Target, a YopX protein domain-containing protein (possibly one domain of it): MYGWIITRDVLFEKGDHSEAETEKIGTMGGHNTTFSKEEILKGVAFQMYDDDMNLYYEGKIVGDYDGFEPLDDFGMPNAGCTSIWYNGKQL

Starting antibody Fv: VH: QVQLVESGGGLVKPGGSLRLSCAASGFTFSVLKMNWVRQAPGKGLEWVGRIKSKPLSYTTDHAAPVKGRFAISRDDSENTLYLQMNSLKTEDTAVYYCTTGLILTLGGERGLVEVWGQGTMVTVSS VL: DIQMTQSPSSLSASVGDRVTITCRAGQSVDFLLNWYQQKPGKAPKLLIYAASNLQSGVPSRFSGSGSGTDFTLTISSLQREDFATYYCQQKRGLYSFGGGTKVEIK

Folding the sequences together gives this model.
């Protein structure tokens, strides 16, 4: 059981956006989770990058995780992220 | 199986135009950056340009020798990358490859791969 | 564009030799450097990304090191299938390749 939340969407900040497009801030994911948004926001910070080391997303994660869950659940399928970083180190 | 297949190469005279295509299969094309790379006969690799994904507004970058003459585009609904080449010069003679950015491998061991096509030959000659 | 200087341009080696190839960038590229292998008539194959990470399926005898401006590809024990041309590529800016290193059988 784990939960994650996106706290910063750098792609939205840098992109040219129509009114129909929305930032991903506040998007949550997880598995068998009952964690609240407030609980997840107190979690461990992560950053997700592309293969040129452009920052795409920041977020938080809680629970029983190996660390790739935000990348596999969201970063790669949504925007093509290739790495996830914790405490300044690539996982 | 992830695959890229280039097409549209051939013989063209200097000053002419040619459009290359790169058909993609076996992965989610729309979230990937795509590149063109060329190699003149007996020479090294030369990056031609890239097109970013939809989340990055499809912006493009080109190497200096082709800027203003080549245009990169994509059609995500057809999983196809294009290179429009105009004002061709003899020094544009090369094999043209399309490539992906890194892709997560499926299955047991986690890894990242970069996929390349086999190339299409463009000859610019009088 | 960031100029990449690759050396040597060619080398001769025997099976089992340790082979070292270097790239120098004209300005810092941090760790944003890839290494590629290319055999005659074939598309290039990525070996190493982000200076030191092996692509999936690449044998562990290949390793990459360096950051900033100076980078090294090492083949710890050269195998018959490793005779090829090797290229570095920087990815910090508009991408560029080194001139290549042809590794030939001695």
């Amino acid at each position: 059981m784990y939960g994650w939340i996106i706290t910063r969407d750098v792609l939205f900040e840098k992109g040219d956006h129509s009114e129909a497009e929305t930032e991903k801030i506040g998007t949550m994911g997880g598995h068998n989770t009952t964690f609240s948004k407030e609980e997840i926001l107190k979690g461990v910070a992560f950053q997700m990058y592309d293969d040129d080391m452009n920052l795409y997303y920041e977020g938080k994660i809680v629970g029983d995780y190996d660390g790739f869950e935000p990348l596999d659940d969201f970063g790669m399928p949504n925007a093509g992220c290739t790495s996830i970083w914790y405490n300044g180190k690539q996982l | 199986q992830v695959q890229l297949v280039e097409s549209g190469g051939g013989l063209v005279k200097p000053g002419g135009s040619l459009r290359l295509s790169c058909a993609a299969s076996g992965f989610t094309f729309s979230v990937l950056k795509m590149n063109w790379v060329r190699q003149a006969p007996g020479k090294g690799l030369e990056w031609v340009g890239r097109i970013k994904s939809k989340p990055l507004s499809y912006t493009t970058d080109h190497a200096a020798p082709v800027k203003g003459r080549f245009a990169i585009s994509r059609d995500d609904s057809e999983n196809t990358l294009y290179l429009q080449m105009n004002s061709l010069k003899t020094e544009d003679t090369a094999v043209y490859y399309c490539t992906t950015g890194l892709i997560l491998t499926l299955g047991g061991e986690r890894g990242l791969v970069e996929v390349w096509g086999q190339g299409t030959m463009v000859t610019v000659s009088s | 564009d960031i100029q990449m200087t690759q050396s040597p341009s060619s080398l001769s080696a025997s099976v089992g030799d340790r082979v070292t190839i270097t790239c120098r960038a004209g300005q810092s590229v941090d760790f944003l450097l890839n290494w590629y292998q290319q055999k005659p008539g074939k598309a290039p194959k990525l070996l190493i990304y982000a200076a030191s990470n092996l692509q999936s399926g690449v044998p562990s005898r290949f390793s990459g090191s360096g950051s900033g401006t100076d980078f090294t590809l090492t083949i710890s024990s050269l195998q018959r299938e490793d005779f090829a041309t090797y290229y570095c590529q920087q990815k910090r800016g508009l991408y560029s390749f080194g001139g290549g290193t042809k590794v030939e059988i001695k």

H: and L: mark the binder's heavy and light chains, each numbered sequentially rather than by an antibody scheme; unprefixed residues are the target's. All structures and binding effects here are predicted, and none is measured.

The site includes an acidic loop, D50, D51 and D52, which forms salt bridges with H:K33 and L:K91. Binder side chains also rest on L11, M53, F68, M76, A79, G80 and T82. The starting design is the first running best.

## Candidate 1

Q: Is affinity likely to rise or fall with P to V at position H:55, G to Y at H:101, L to W at L:32 and N to L at L:53?

A: Likely to fall. No reliable pose emerges. Bulk may crowd the acidic loop, where H:G101 grazed D51 and L:L32 touched D52 and M53.

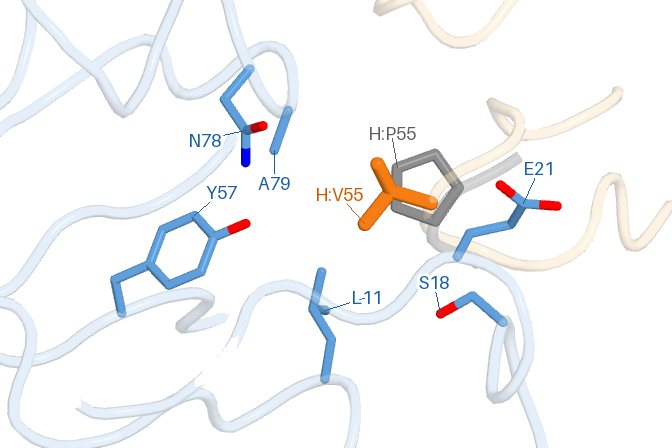
P to V at H:55 near L11, N78 and A79, with old side chains gray, new ones orange and target residues blue. These views use one predicted model apiece and draw its polar contacts as dashes; the text goes by what most predictions agree on, which may be fewer bonds.

## Candidate 2

Q: Is the interaction likely to be reinforced by R to P at position H:110 and L to T at H:112?

A: No, likely undermined, and the pose is uncertain. Proline cannot replace arginine's salt bridge to D72 and may miss F68, while threonine offers T82 less nonpolar surface.

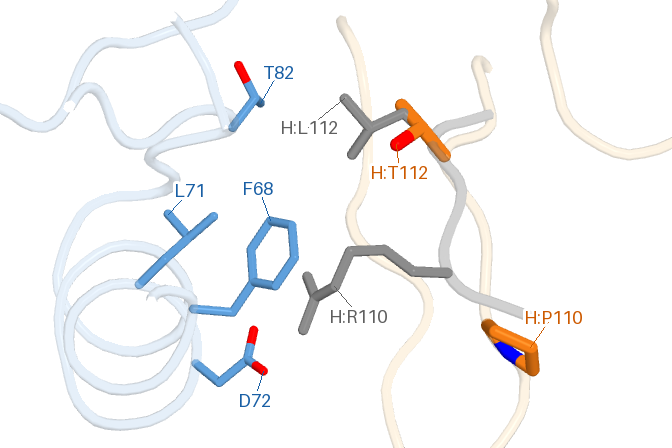
R to P at H:110 and L to T at H:112, overlaid on the earlier pose near F68, D72 and T82.

## Candidate 3

Q: With S to R at position H:57 and I to F at H:103, does the model bind less well than the running best?

A: No, it is predicted to bind better, and both edits carry forward. Serine only brushed G15 and D16; arginine lies against G15, hydrogen-bonds to D16's backbone and forms a salt bridge with E21. H:F103 grazes T82, which H:L104 now contacts. Arginine plausibly contributes more, though neither edit is tested alone.

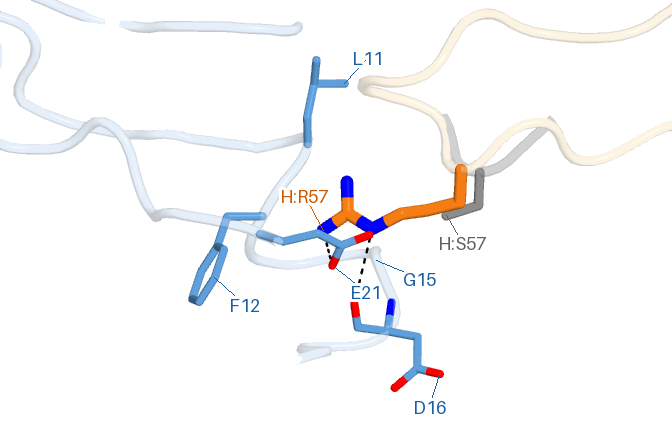
S to R at H:57 near G15, D16 and E21.

## Candidate 4

Q: True or false: R to I at position H:57, L to W at H:102, F to I at H:103 and Y to F at L:95 would favor binding.

A: False; predicted binding is far weaker, with no dependable pose. Isoleucine cannot pair with E21, and phenylalanine lacks tyrosine's hydroxyl for bonding to D52. Either loss could matter.

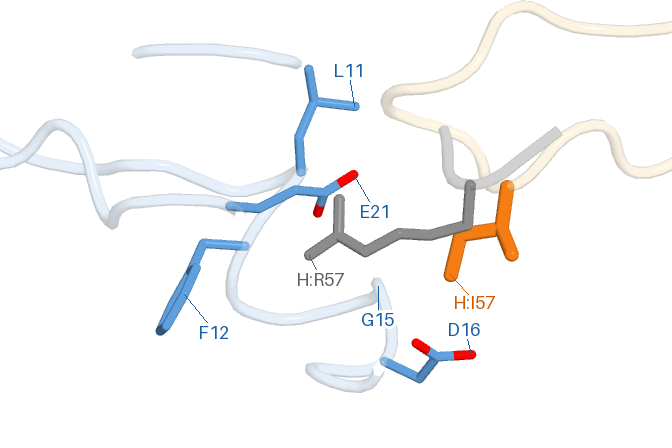
R to I at H:57 near G15, D16 and E21.

## Candidate 5

Q: Assess whether L to V at position H:106 and L to H at L:32 are likely to gain or lose affinity.

A: Likely to lose a great deal. H:106 leaves M76, and histidine trades packing on D52 for a backbone hydrogen bond. H:R57 also loses its bond to D16 and H:L102 its packing on D51, suggesting a wider disturbance.

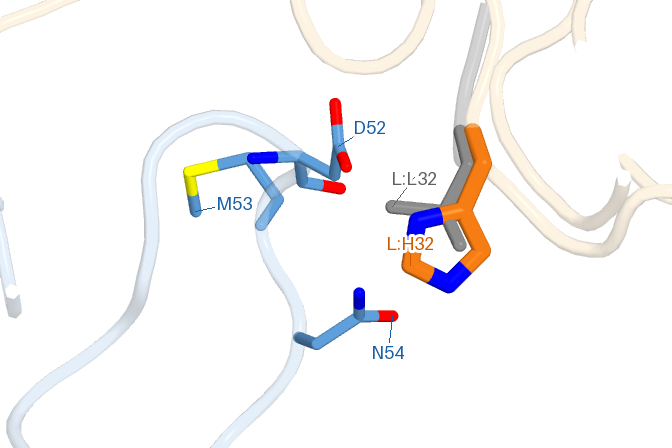
L to H at L:32 near D52 and M53, with the old binder overlaid on the new pose.

## Candidate 6

Q: Are L to F at position H:56 and L to V at H:102 likely to reinforce the interaction?

A: No, they likely undermine it. Phenylalanine keeps L11 and Y56 and adds K14 and D16, while valine retains D51. However, H:P55 leaves A79 and H:L112 leaves T82, which may outweigh the gains.

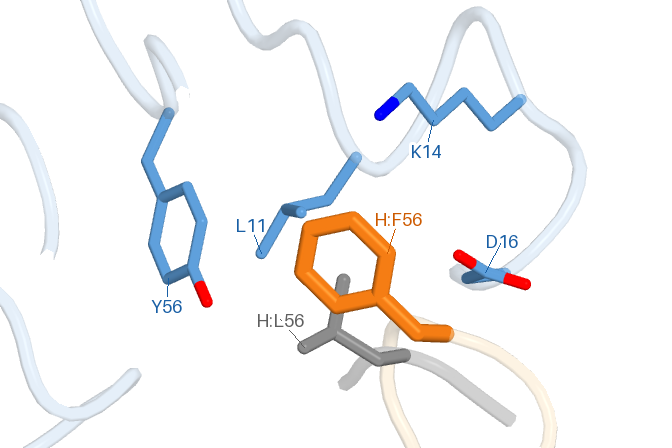
L to F at H:56 near L11, K14, D16 and Y56.

## Candidate 7

Q: Is binding expected to weaken with P to L at position H:55, L to V at H:56, L to M at H:102 and Y to Q at L:95?

A: Yes, it is predicted to weaken. H:55 gains L11 and methionine keeps D51, but valine swaps Y56 for D16. Glutamine loses tyrosine's hydrogen bond and packing with D52, a plausible cost.

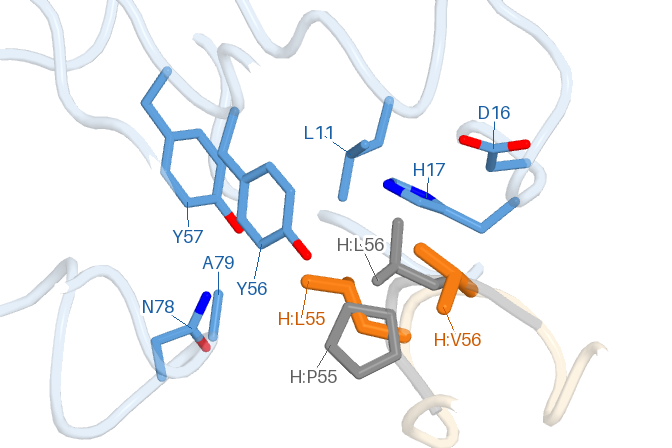
P to L at H:55 and L to V at H:56 near L11, D16, Y56 and A79.

## Candidate 8

Q: True or false: relative to the running best, G to L at position H:101 would favor binding.

A: False; it is expected to disfavor binding. Leucine presses on D51, which glycine only grazed, and the pose shifts. Despite a new salt bridge from H:R50 to D52, H:L102 loses its backbone bond and packing with D51. There seems to be little room here.

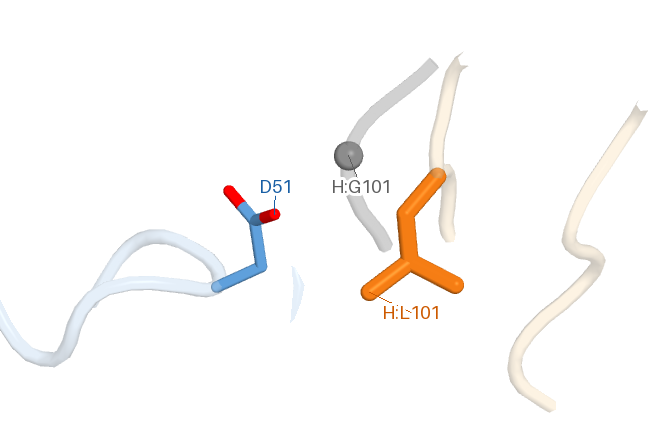
G to L at H:101 beside D51, with the old binder overlaid on the new pose.

## Candidate 9

Q: Is affinity likely to rise or fall with R to T at position H:57 and F to D at H:103?

A: Likely to fall sharply. Threonine merely brushes D16, giving up arginine's hydrogen bond and salt bridge. Aspartate grazes M76, bringing negative charge toward an acidic target, and H:L104 leaves T82.

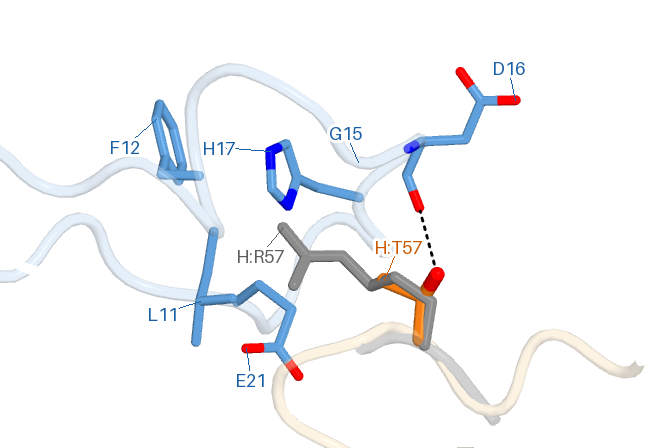
R to T at H:57 near G15, D16 and E21.

## Candidate 10

Q: Is the interaction likely to be reinforced by V to I at position H:31 and Y to H at L:95?

A: No, likely undermined. Isoleucine only skims M76 and G80, whereas valine sat against G80. Histidine still hydrogen-bonds to D52 but loses tyrosine's packing, so the bond alone may not suffice.

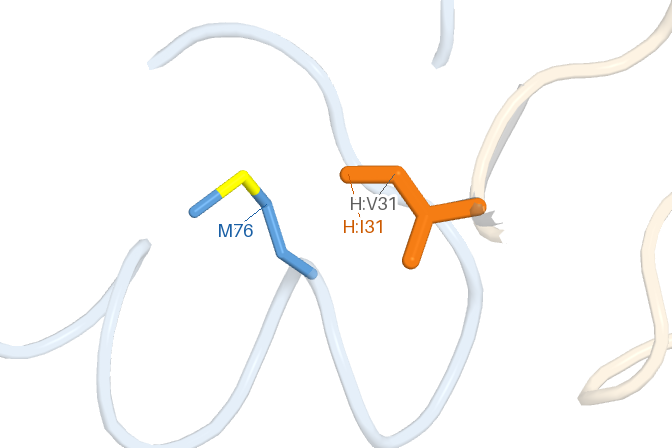
V to I at H:31 near M76, with the old binder overlaid on the new pose.

## Candidate 11

Q: With P to F at position H:55 and R to K at H:57, does the model bind less well?

A: Yes, predicted binding is much weaker. Phenylalanine adds target H17 and N78, but packing on D51, D52 and T82 is lost elsewhere. Lysine contacts G15 and D16 yet misses E21, suggesting that charge alone cannot replace arginine.

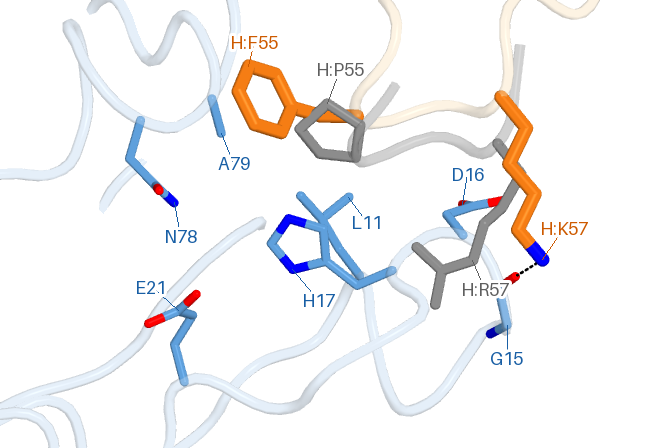
P to F at H:55 and R to K at H:57 near G15, D16, E21 and A79.

## Candidate 12

Q: True or false: L to N at position H:56 and N to K at L:53 would favor binding.

A: True, by prediction, and both carry forward. H:N56 replaces packing on L11 and Y56 with a hydrogen bond to Y56. L:53, previously out of contact, now hydrogen-bonds to Q90. Either bond could explain the gain.

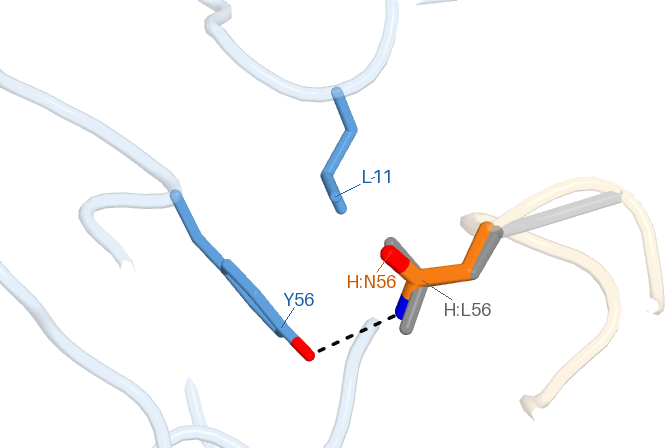
L to N at H:56 near L11 and Y56.

## Candidate 13

Q: Assess the likely affinity change from V to T at position H:31, K to Y at H:33, G to S at H:101 and L to A at H:104.

A: Likely a large loss, with no reliable pose. Tyrosine cannot reproduce lysine's salt bridges to D50, D51 and D52, and alanine probably falls short of L71 and M76.

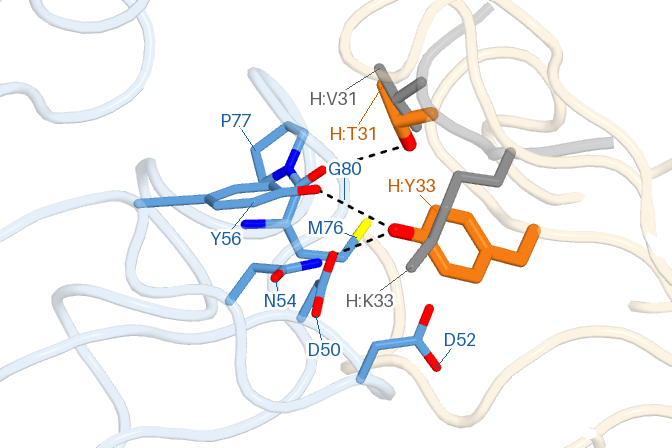
K to Y at H:33 and V to T at H:31 near D50, D52 and G80.

## Candidate 14

Q: Is the interaction likely to be reinforced by P to A at position H:55, L to P at H:106, G to E at H:111 and R to V at L:92?

A: Yes, likely reinforced, and all four carry forward. Alanine rests on A79 as proline did. The others make no lasting contact before or after, so contacts do not explain the gain.

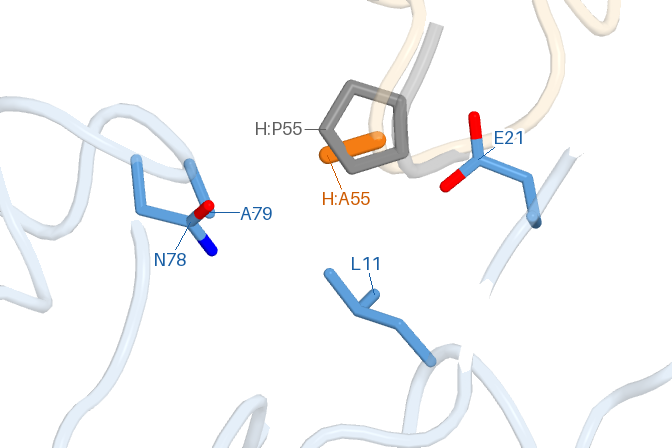
P to A at H:55 near N78 and A79.

## Candidate 15

Q: With L to T at position H:32, does the model bind less well than the running best?

A: No, it is predicted to bind better, and the edit stays. Neither side chain steadily touches the target, but neighboring H:K33 gains packing on D50. Threonine may help position that lysine.

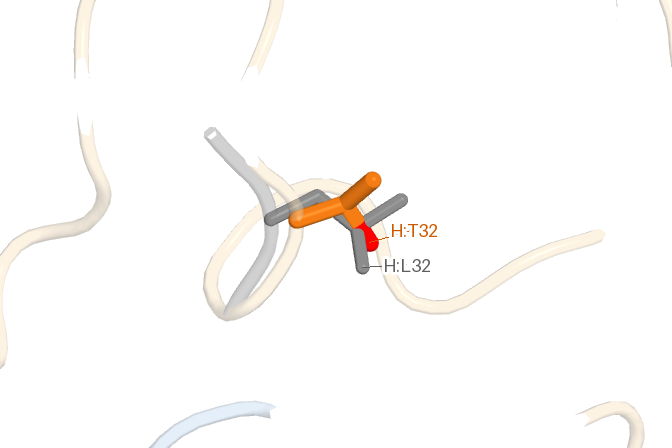
L to T at H:32, with no target residue close enough to draw.

## Candidate 16

Q: True or false: N to L at position H:56, L to P at H:102, D to G at L:30 and F to M at L:31 would favor binding.

A: False; predicted binding drops steeply. Proline, lacking a backbone NH, loses the hydrogen bond to D51. H:56 reverts from bonding to Y56 to packing, L:31 leaves M53, and L:30 remains out of contact. The loss may be shared.

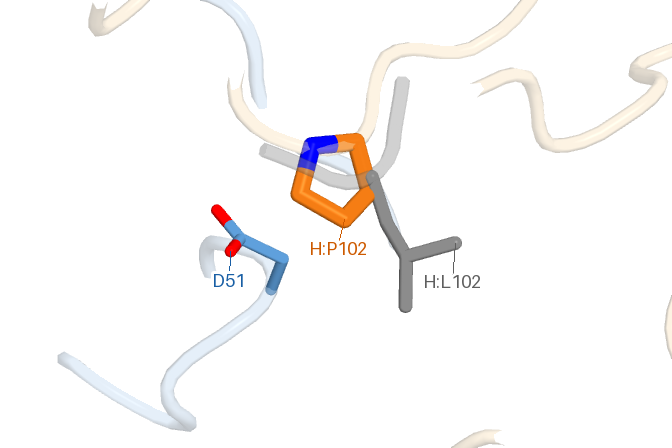
L to P at H:102 beside D51.

## Candidate 17

Q: Is affinity likely to rise or fall with V to M at position H:31 and L to H at H:112?

A: Likely to fall a long way. Methionine contacts P77 instead of G80, and histidine exchanges packing on T82 for a backbone hydrogen bond. H:K33 and L:K91 also lose packing on the acidic loop, perhaps as a consequence.

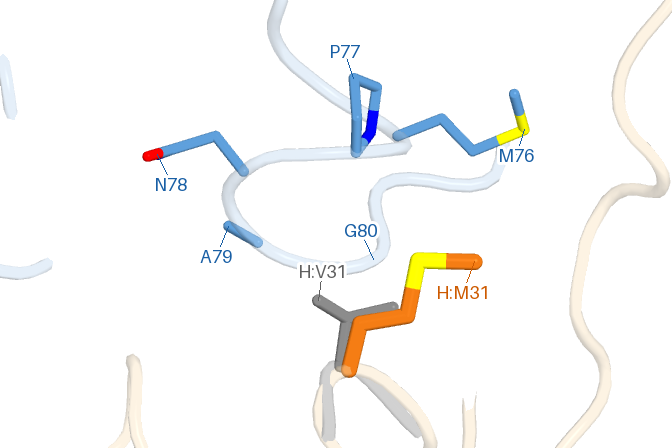
V to M at H:31 near P77 and G80.

## What the predictions favor

Candidate 15 is the overall best, with a confidently modelled interface and far better predicted binding than the start: VH: QVQLVESGGGLVKPGGSLRLSCAASGFTFSVTKMNWVRQAPGKGLEWVGRIKSKANRYTTDHAAPVKGRFAISRDDSENTLYLQMNSLKTEDTAVYYCTTGLFLTPGGERELVEVWGQGTMVTVSS VL: DIQMTQSPSSLSASVGDRVTITCRAGQSVDFLLNWYQQKPGKAPKLLIYAASKLQSGVPSRFSGSGSGTDFTLTISSLQREDFATYYCQQKVGLYSFGGGTKVEIK

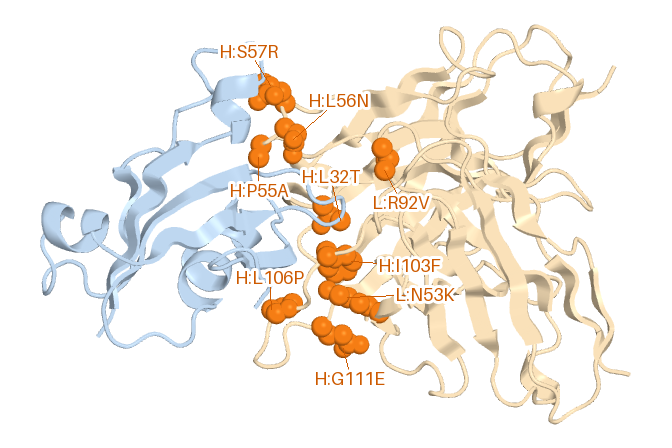
The final complex, with the target pale blue, the binder pale orange and side chains changed from the start as orange spheres.

At the acidic loop, the predictions favor lysines at H:33 and L:91, tyrosine at L:95 against D52, and leucine at H:102 with its backbone bonded to D51. Arginine suits H:110, by D72 and F68, and H:57, although its final pose shows packing on G15 and E21 and a bond to L11's backbone, without the earlier salt bridge. H:N56 and L:K53 supply hydrogen bonds to Y56 and Q90, and H:T32 appears to help indirectly.

Nonpolar side chains cover the rest: compact H:V31 and H:A55 on G80 and A79, H:L104 on L71, M76 and T82, H:L112 on T82, and L:F31 and L:L32 on M53.

The clearest thing to avoid is bulk at H:101. With less certainty, since the edits come in groups, the predictions also disfavor replacing the interface arginines or H:K33, enlarging H:31 or H:55, putting proline at H:102, and trading leucine for histidine at L:32 or H:112.